Client: The target is the phage transcriptional regulator AlpA from Pseudomonadota: MRRTIRRHQLREMVPLADTTIYDMEQRGEFPQRFYLTSRCVVWDLSEVEAWLEERRRASRAKAVKRAPIPDVQLRKTRPIKHPARA

The starting nanobody is: AVQLQASGGGFVQPGGSLRLSCAASGFPISRSNLGWFRQAPGKEREFVSAIKNNDGTTYYADSVKGRFTISRDNSKNTVYLQMNSLRAEDTATYYCARFSFLHEGSVGSVSVVGVWGQGTQVTVSS

Predicted complex (target, then binder):
């Protein structure tokens, strides 16, 4: 079932300025709003959720690249950098 | 209604060329992220190429870089995939797609496709 959300619901899910969301939409980097009526603008909830999941995935990918595991069991006293998994 | 109609598939010899077309209706392509996926029998649908709505930035799977070129003609509301130096491994059904959003980290995911077109068959064989 497809569900739609209004601007106030979007702002709760995606706490970015209206101008930031608009600019991302214009660049094709955010789900595009559409009109239910001439005065009612909505977004598709599933599309917004997919966007959030991709942002979460991108954040995890950066963390994996930068997060050597601290290793107190190794015999060395210097930190060890893990190779990035790619 | 929103529709994507892919065409231009066919039978071609290795080393040959084809140009696929994806005619869009119900929305302007100038404000849309569009692209191509393909699916060979028994395999998962895989990303081929995409073109971004505003600046026309293009993306390609590594397997097709240098051989395939995506382009668009806003006046015809149509996206093209020029396929050169075709190989047997390019044999697949090719699908035109509209992405709900597109940035470099998301281009290969089917989960961000909002609209699928019907497929067009490309067969590369001696």
């Amino acid at each position: 079932m497809r569900r739609t959300i209004r601007r106030h619901q979007l702002r709760e899910m995606v706490p970015l300025a209206d101008t930031t969301i608009y600019d991302m939409e214009q660049r094709g980097e955010f789900p595009q709003r559409f009109y239910l009526t001439s005065r009612c603008v909505v977004w598709d909830l599933s599309e917004v959720e997919a966007w959030l999941e991709e942002r979460r995935r991108a954040s995890r990918a950066k963390a994996v690249k930068r997060a050597p595991i601290p290793d107190v069991q190794l015999r060395k006293t210097r930190p060890i950098k893990h190779p990035a998994r790619a | 209604a929103v529709q994507l109609q892919a065409s231009g598939g066919g039978f071609v010899q290795p080393g040959g060329s084809l140009r696929l077309s994806c005619a869009a209706s119900g929305f302007p392509i100038s404000r849309s992220n569009l692209g191509w996926f393909r699916q060979a029998p028994g395999k998962e649908r895989e990303f081929v190429s995409a073109i971004k709505n505003n600046d026309g930035t293009t993306y390609y799977a590594d397997s097709v870089k240098g051989r395939f070129t995506i382009s668009r003609d806003n006046s015809k509301n149509t996206v093209y995939l020029q396929m050169n130096s075709l190989r047997a491994e390019d044999t697949a059904t090719y699908y035109c797609a509209r992405f709900s959003f597109l940035h470099e980290g998301s281009v290969g995911s089917v989960s961000v496709v909002g609209v699928w077109g019907q497929g067009t068959q490309v067969t590369v064989s001696s």

Consultant: All structures and binding changes here are computed rather than measured, and reflect how a model judges each variant's interface.

Client: Would you expect F101->S to loosen this binder's hold on the target?

Consultant: Yes, the predicted hold loosens greatly. F101, in the binder's CDR3, rests against target loop residues E29, F30 and P31 and helix residues A50, W51 and E54. Serine is probably too small and polar to cover that patch, though this candidate cannot be placed reliably.

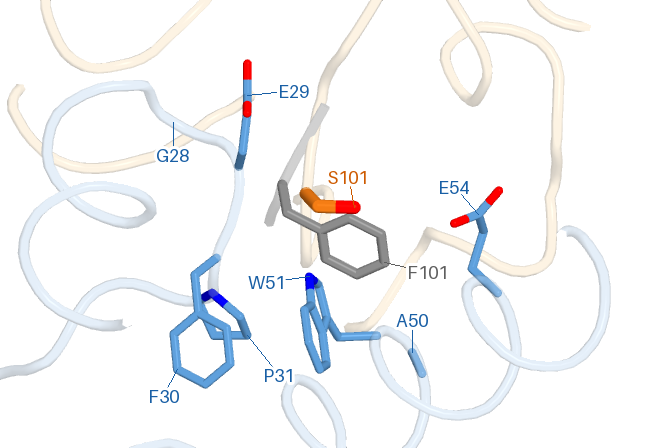
F101->S beside target F30, P31 and W51, with the old side chain gray, the new one orange and target residues blue. Only one of the repeated predictions is pictured each time, with dashes for its possible hydrogen bonds; the description keeps to bonds found in a majority of the models.

Client: Does S100->A with S106->P enhance binding?

Consultant: No, it reduces predicted binding. In CDR3, S100 hydrogen-bonds to target E47, and S106 lies against target E54. Alanine removes the bonding hydroxyl and proline restricts the backbone, but the new pose is uncertain and neither replacement can be singled out.

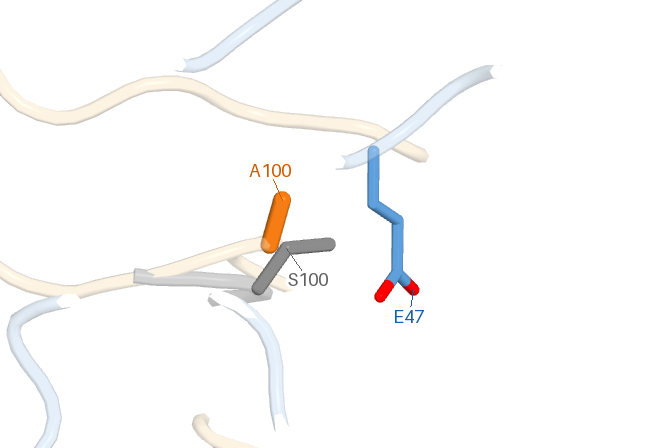
S100->A beside target E47.

Client: Where does R31->S with F101->L stand relative to the reference, our best design so far?

Consultant: Far behind in predicted binding, with no dependable pose. The binder gives up CDR1's R31, which hydrogen-bonds to target Q26, and the aromatic ring at 101. Leucine is hydrophobic but may cover the patch less well; either replacement could contribute.

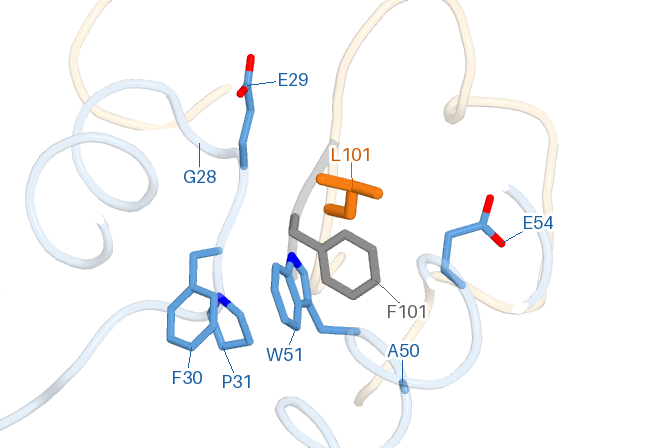
F101->L beside target F30, P31 and W51.

Client: Quick check on N53->S with F101->D: gain, loss, or wash?

Consultant: A large predicted loss. CDR2's N53 only grazes target residues E25 to G28, so suspicion falls on the aspartate, which would replace the ring with a negative charge near target E29 and E54. That is an inference, since the replacements come together and the pose is unresolved.

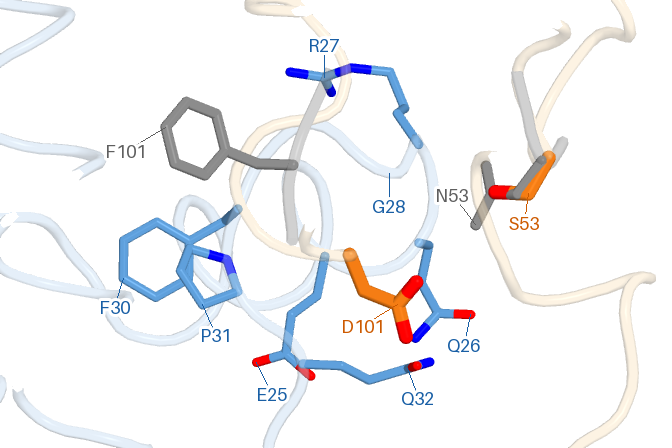
F101->D and N53->S laid onto the earlier pose, with target E25 to G28 and F30 to Q32.

Client: What's the verdict on N54->Y with F101->W?

Consultant: Unfavorable, with weaker predicted binding and no trustworthy pose. In the reference, CDR2's N54 leans on target R27. The drop is smaller than for the other F101 candidates, perhaps because tryptophan remains aromatic, but its effect cannot be separated from the tyrosine's.

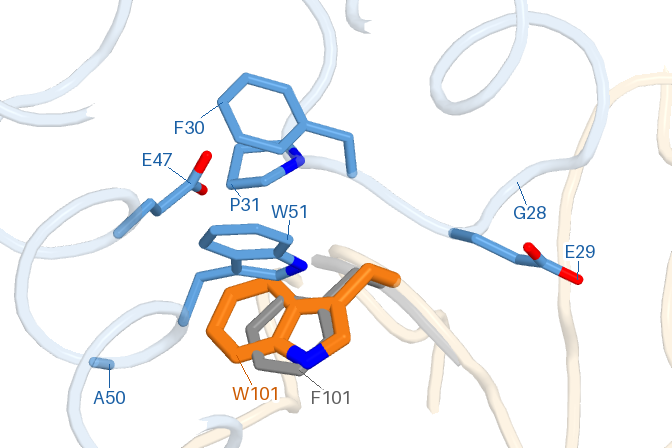
F101->W beside target F30, P31 and W51.

Client: Would you expect D55->G to loosen the hold?

Consultant: No, the modelled hold tightens, and this becomes the reference. Neither residue at this CDR2 position keeps steady contact with the target, but binder N53 gains a hydrogen bond to the backbone of target Q26. Glycine's flexibility may let the loop settle where that bond can form.

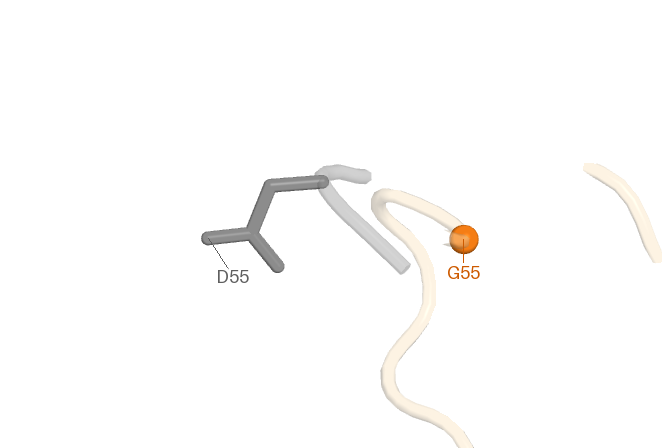
D55->G, with the old binder laid onto the new pose.

Client: Does N33->S enhance binding?

Consultant: No, it reduces computed binding. CDR1's N33 sits against target G28 and hydrogen-bonds to its backbone, whereas serine hardly reaches it. Glycine leaves its backbone accessible, and asparagine seems to have the length to use that.

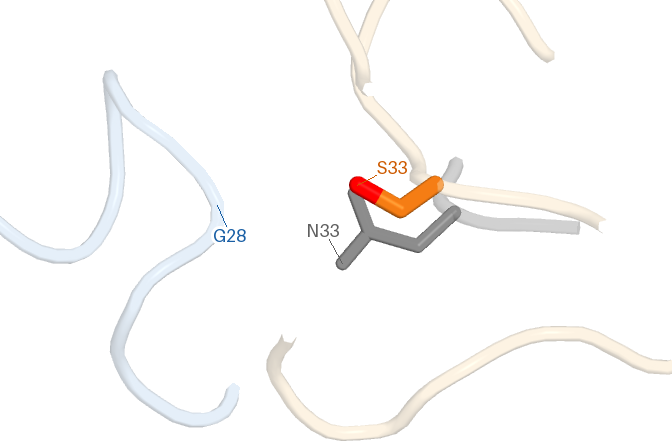
N33->S beside target G28.

Client: Where does N53->G stand?

Consultant: Behind the reference in predicted binding. The binder loses its hydrogen bond to the backbone of target Q26, glycine makes no lasting contact, and the pose moves. That suggests the asparagine helps position CDR2.

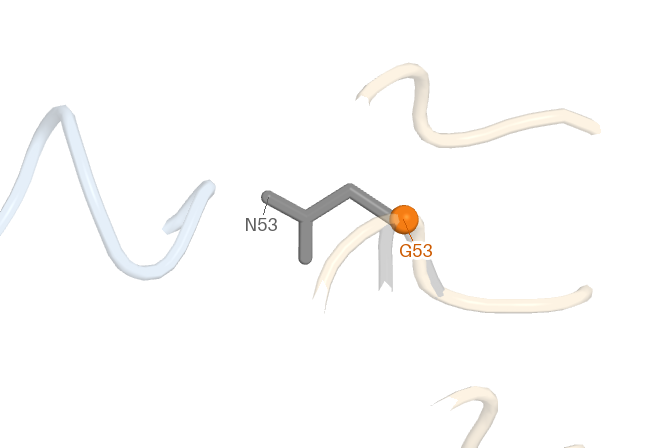
N53->G, with the old binder laid onto the new pose.

Client: S100->A with G108->Y: gain, loss, or wash?

Consultant: A predicted gain, and both replacements carry forward. Binder A100 still touches target E47, without serine's hydrogen bond, while CDR3 position 108 has no steady contact before or after. The contacts don't explain the gain or show which replacement supplies it. It does hint that proline was the trouble when S100->A came with S106->P, although the background differs.

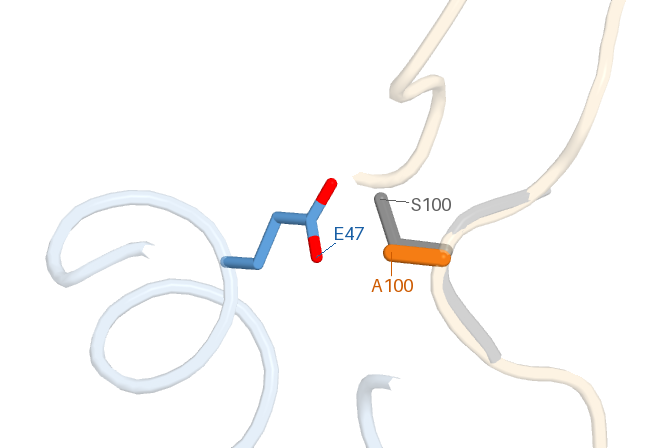
S100->A beside target E47.

Client: What's the verdict on N53->F with L102->F?

Consultant: Unfavorable, with much weaker predicted binding. Binder F53 lies against target R27 and G28 but cannot make asparagine's bond to Q26. CDR3 position 102 keeps its backbone bond to target G28. As the pose changes, binder K52 stops packing against target E29, and binder V112 meets target E54. The lost hydrogen bond is a plausible cause, as with N53->G, but the extra bulk at 102 may also matter.

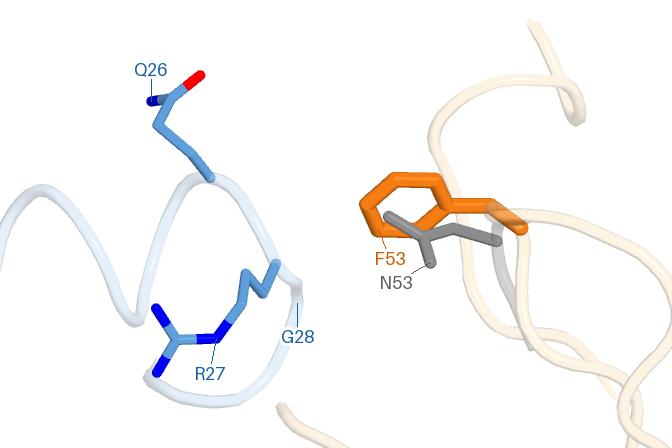
N53->F beside target Q26, R27 and G28, with the old binder laid onto the new pose.

Client: Would you expect A100->I with H103->T to loosen the hold?

Consultant: No, the predicted hold is about unchanged, so the reference stays. In CDR3, I100 reaches target P31 as well as E47, and T103 keeps histidine's contact with target E29 while adding a hydrogen bond to E54. Extra contacts do not necessarily improve a design.

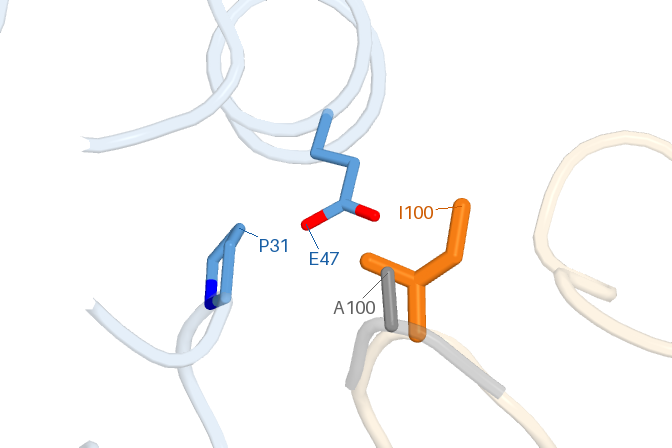
A100->I beside target P31 and E47.

Client: Does N33->S with A100->K enhance binding?

Consultant: No, it sharply reduces expected binding. Binder S33 again loses the bond to target G28, and binder K100 touches target E47 without forming a salt bridge. The binder repositions, its K52 and N53 bonding to the backbones of target R27 and G28, respectively. N33->S alone costs less in an earlier background, so lysine may add to the damage.

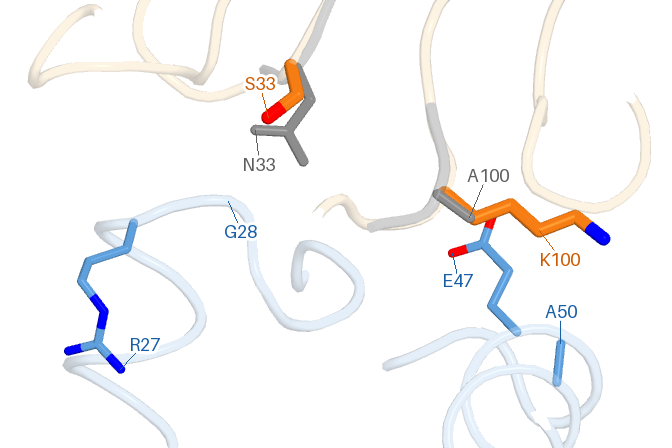
A100->K and N33->S with target R27, G28, E47 and A50, the old binder laid onto the new pose.

Client: Where does K52->S with A100->L stand?

Consultant: Ahead in predicted binding, making it the new reference. CDR2 gives up K52's salt bridge to target E29, and S52 merely brushes target R27. Binder L100 rests on target E47. Meanwhile, binder H103 leaves target E29 to pack against and hydrogen-bond with E54, which also gains a bond from the backbone of binder S109. CDR3 may sit better against the helix, though neither replacement can take sole credit.

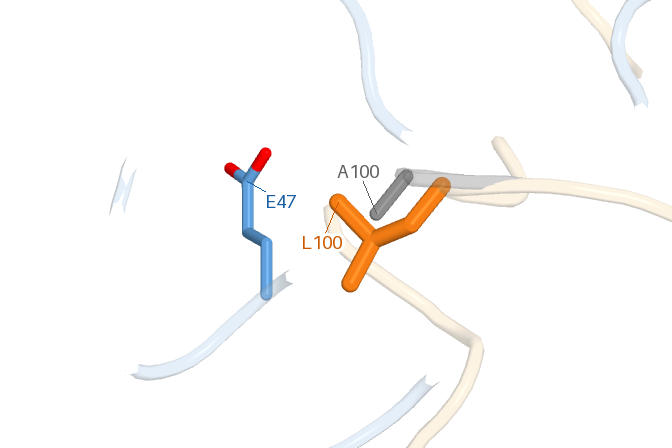
A100->L beside target E47.

Client: V107->K with V112->K: gain, loss, or wash?

Consultant: A large computed loss. In CDR3, V107 skims target E54 and V112 presses against it. Neither lysine keeps a steady contact, and binder S109 loses its hydrogen bonds to E54. Positive charges look attractive near a glutamate, but these long side chains probably disturb the loop's fit.

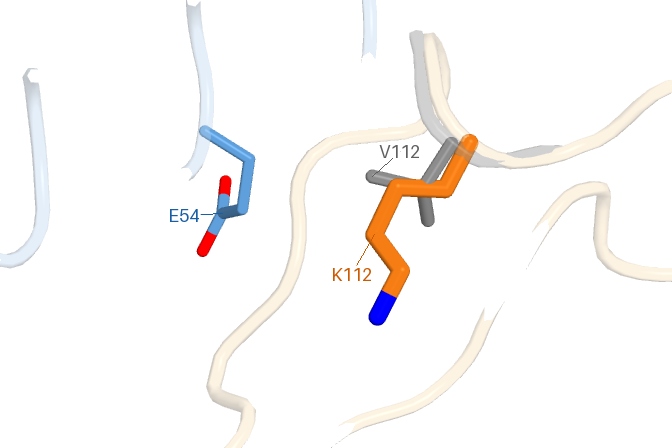
V112->K beside target E54.

Client: What's the verdict on N54->S with L100->E?

Consultant: Unfavorable, with far weaker modelled binding. Binder position 54 loses only a glancing contact with target Q26, while binder E100 puts a negative charge beside target E47. Repulsion is the likelier explanation, although the pair doesn't isolate it.

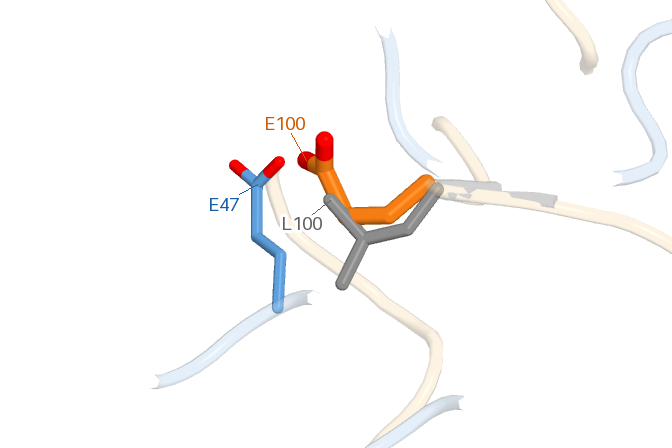
L100->E beside target E47.

Client: Would you expect V107->K alone to loosen the hold?

Consultant: Yes, it is predicted to loosen. The lysine only grazes target E54 and R57. Binder H103 gains packing and a hydrogen bond with target R55, but target E54 loses its bonds to binder S109 and its contact with binder V112. The double lysine candidate fares worse, suggesting that V112->K carries its own cost.

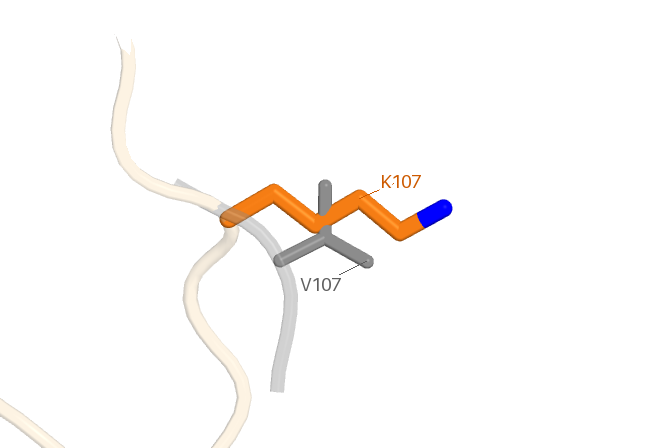
V107->K in the binder's CDR3.

Client: Does S109->T enhance binding?

Consultant: No, it reduces predicted binding. Threonine keeps serine's backbone and side-chain hydrogen bonds to target E54, so the contacts don't account for the decline. Its extra methyl group might constrain CDR3.

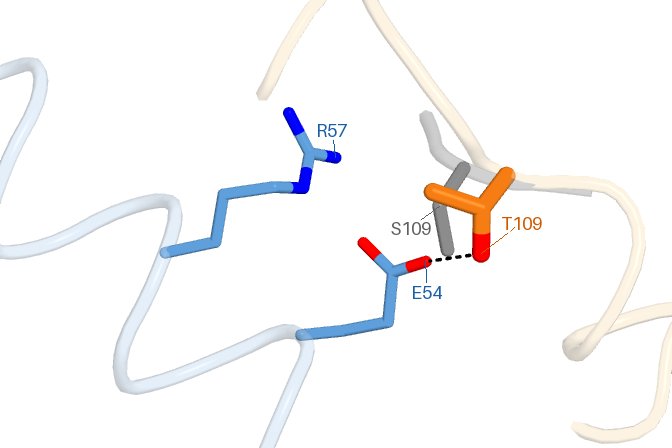
S109->T beside target E54 and R57.

Client: Which design ranks best overall?

Consultant: The one carrying K52->S, D55->G, S100->L and G108->Y. Its predicted binding is far better than the starting design's, with moderate confidence in the interface. Its sequence is: AVQLQASGGGFVQPGGSLRLSCAASGFPISRSNLGWFRQAPGKEREFVSAISNNGGTTYYADSVKGRFTISRDNSKNTVYLQMNSLRAEDTATYYCARFLFLHEGSVYSVSVVGVWGQGTQVTVSS

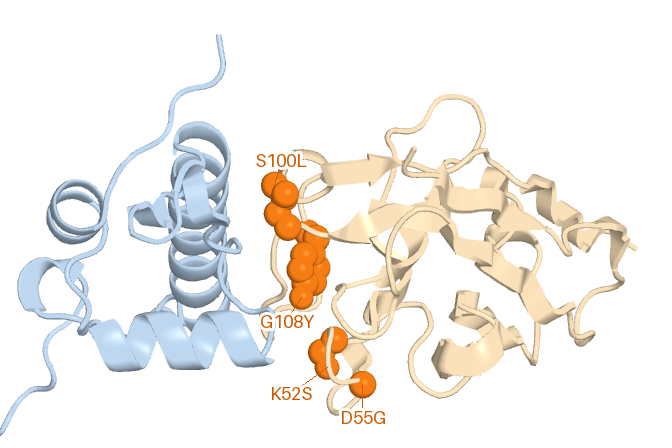
The final complex, target pale blue and binder pale orange, with side chains that differ from the start as orange spheres.

Client: What does this target want from a binder?

Consultant: The predictions favor phenylalanine at binder position 101, spanning the target's E29 to P31 loop and the helix around W51. They favor asparagines at binder positions 33 and 53, bonding to the backbones of target G28 and Q26, with the backbone of binder L102 also holding G28. Around target E54, they favor the binder's H103 and S109 for hydrogen bonds, and valines at 107 and 112.

Beside target E47, binder position 100 does best uncharged, with leucine favored alongside serine at 52. Glycine at binder position 55 seems to help indirectly, while the contribution of Y108 remains unclear.

The predictions argue against replacing binder F101, shortening either bonding asparagine, or putting lysine at 107 or 112 or threonine at 109. From paired replacements only, they also disfavor either charge at 100, proline at 106, and phenylalanines at 53 and 102.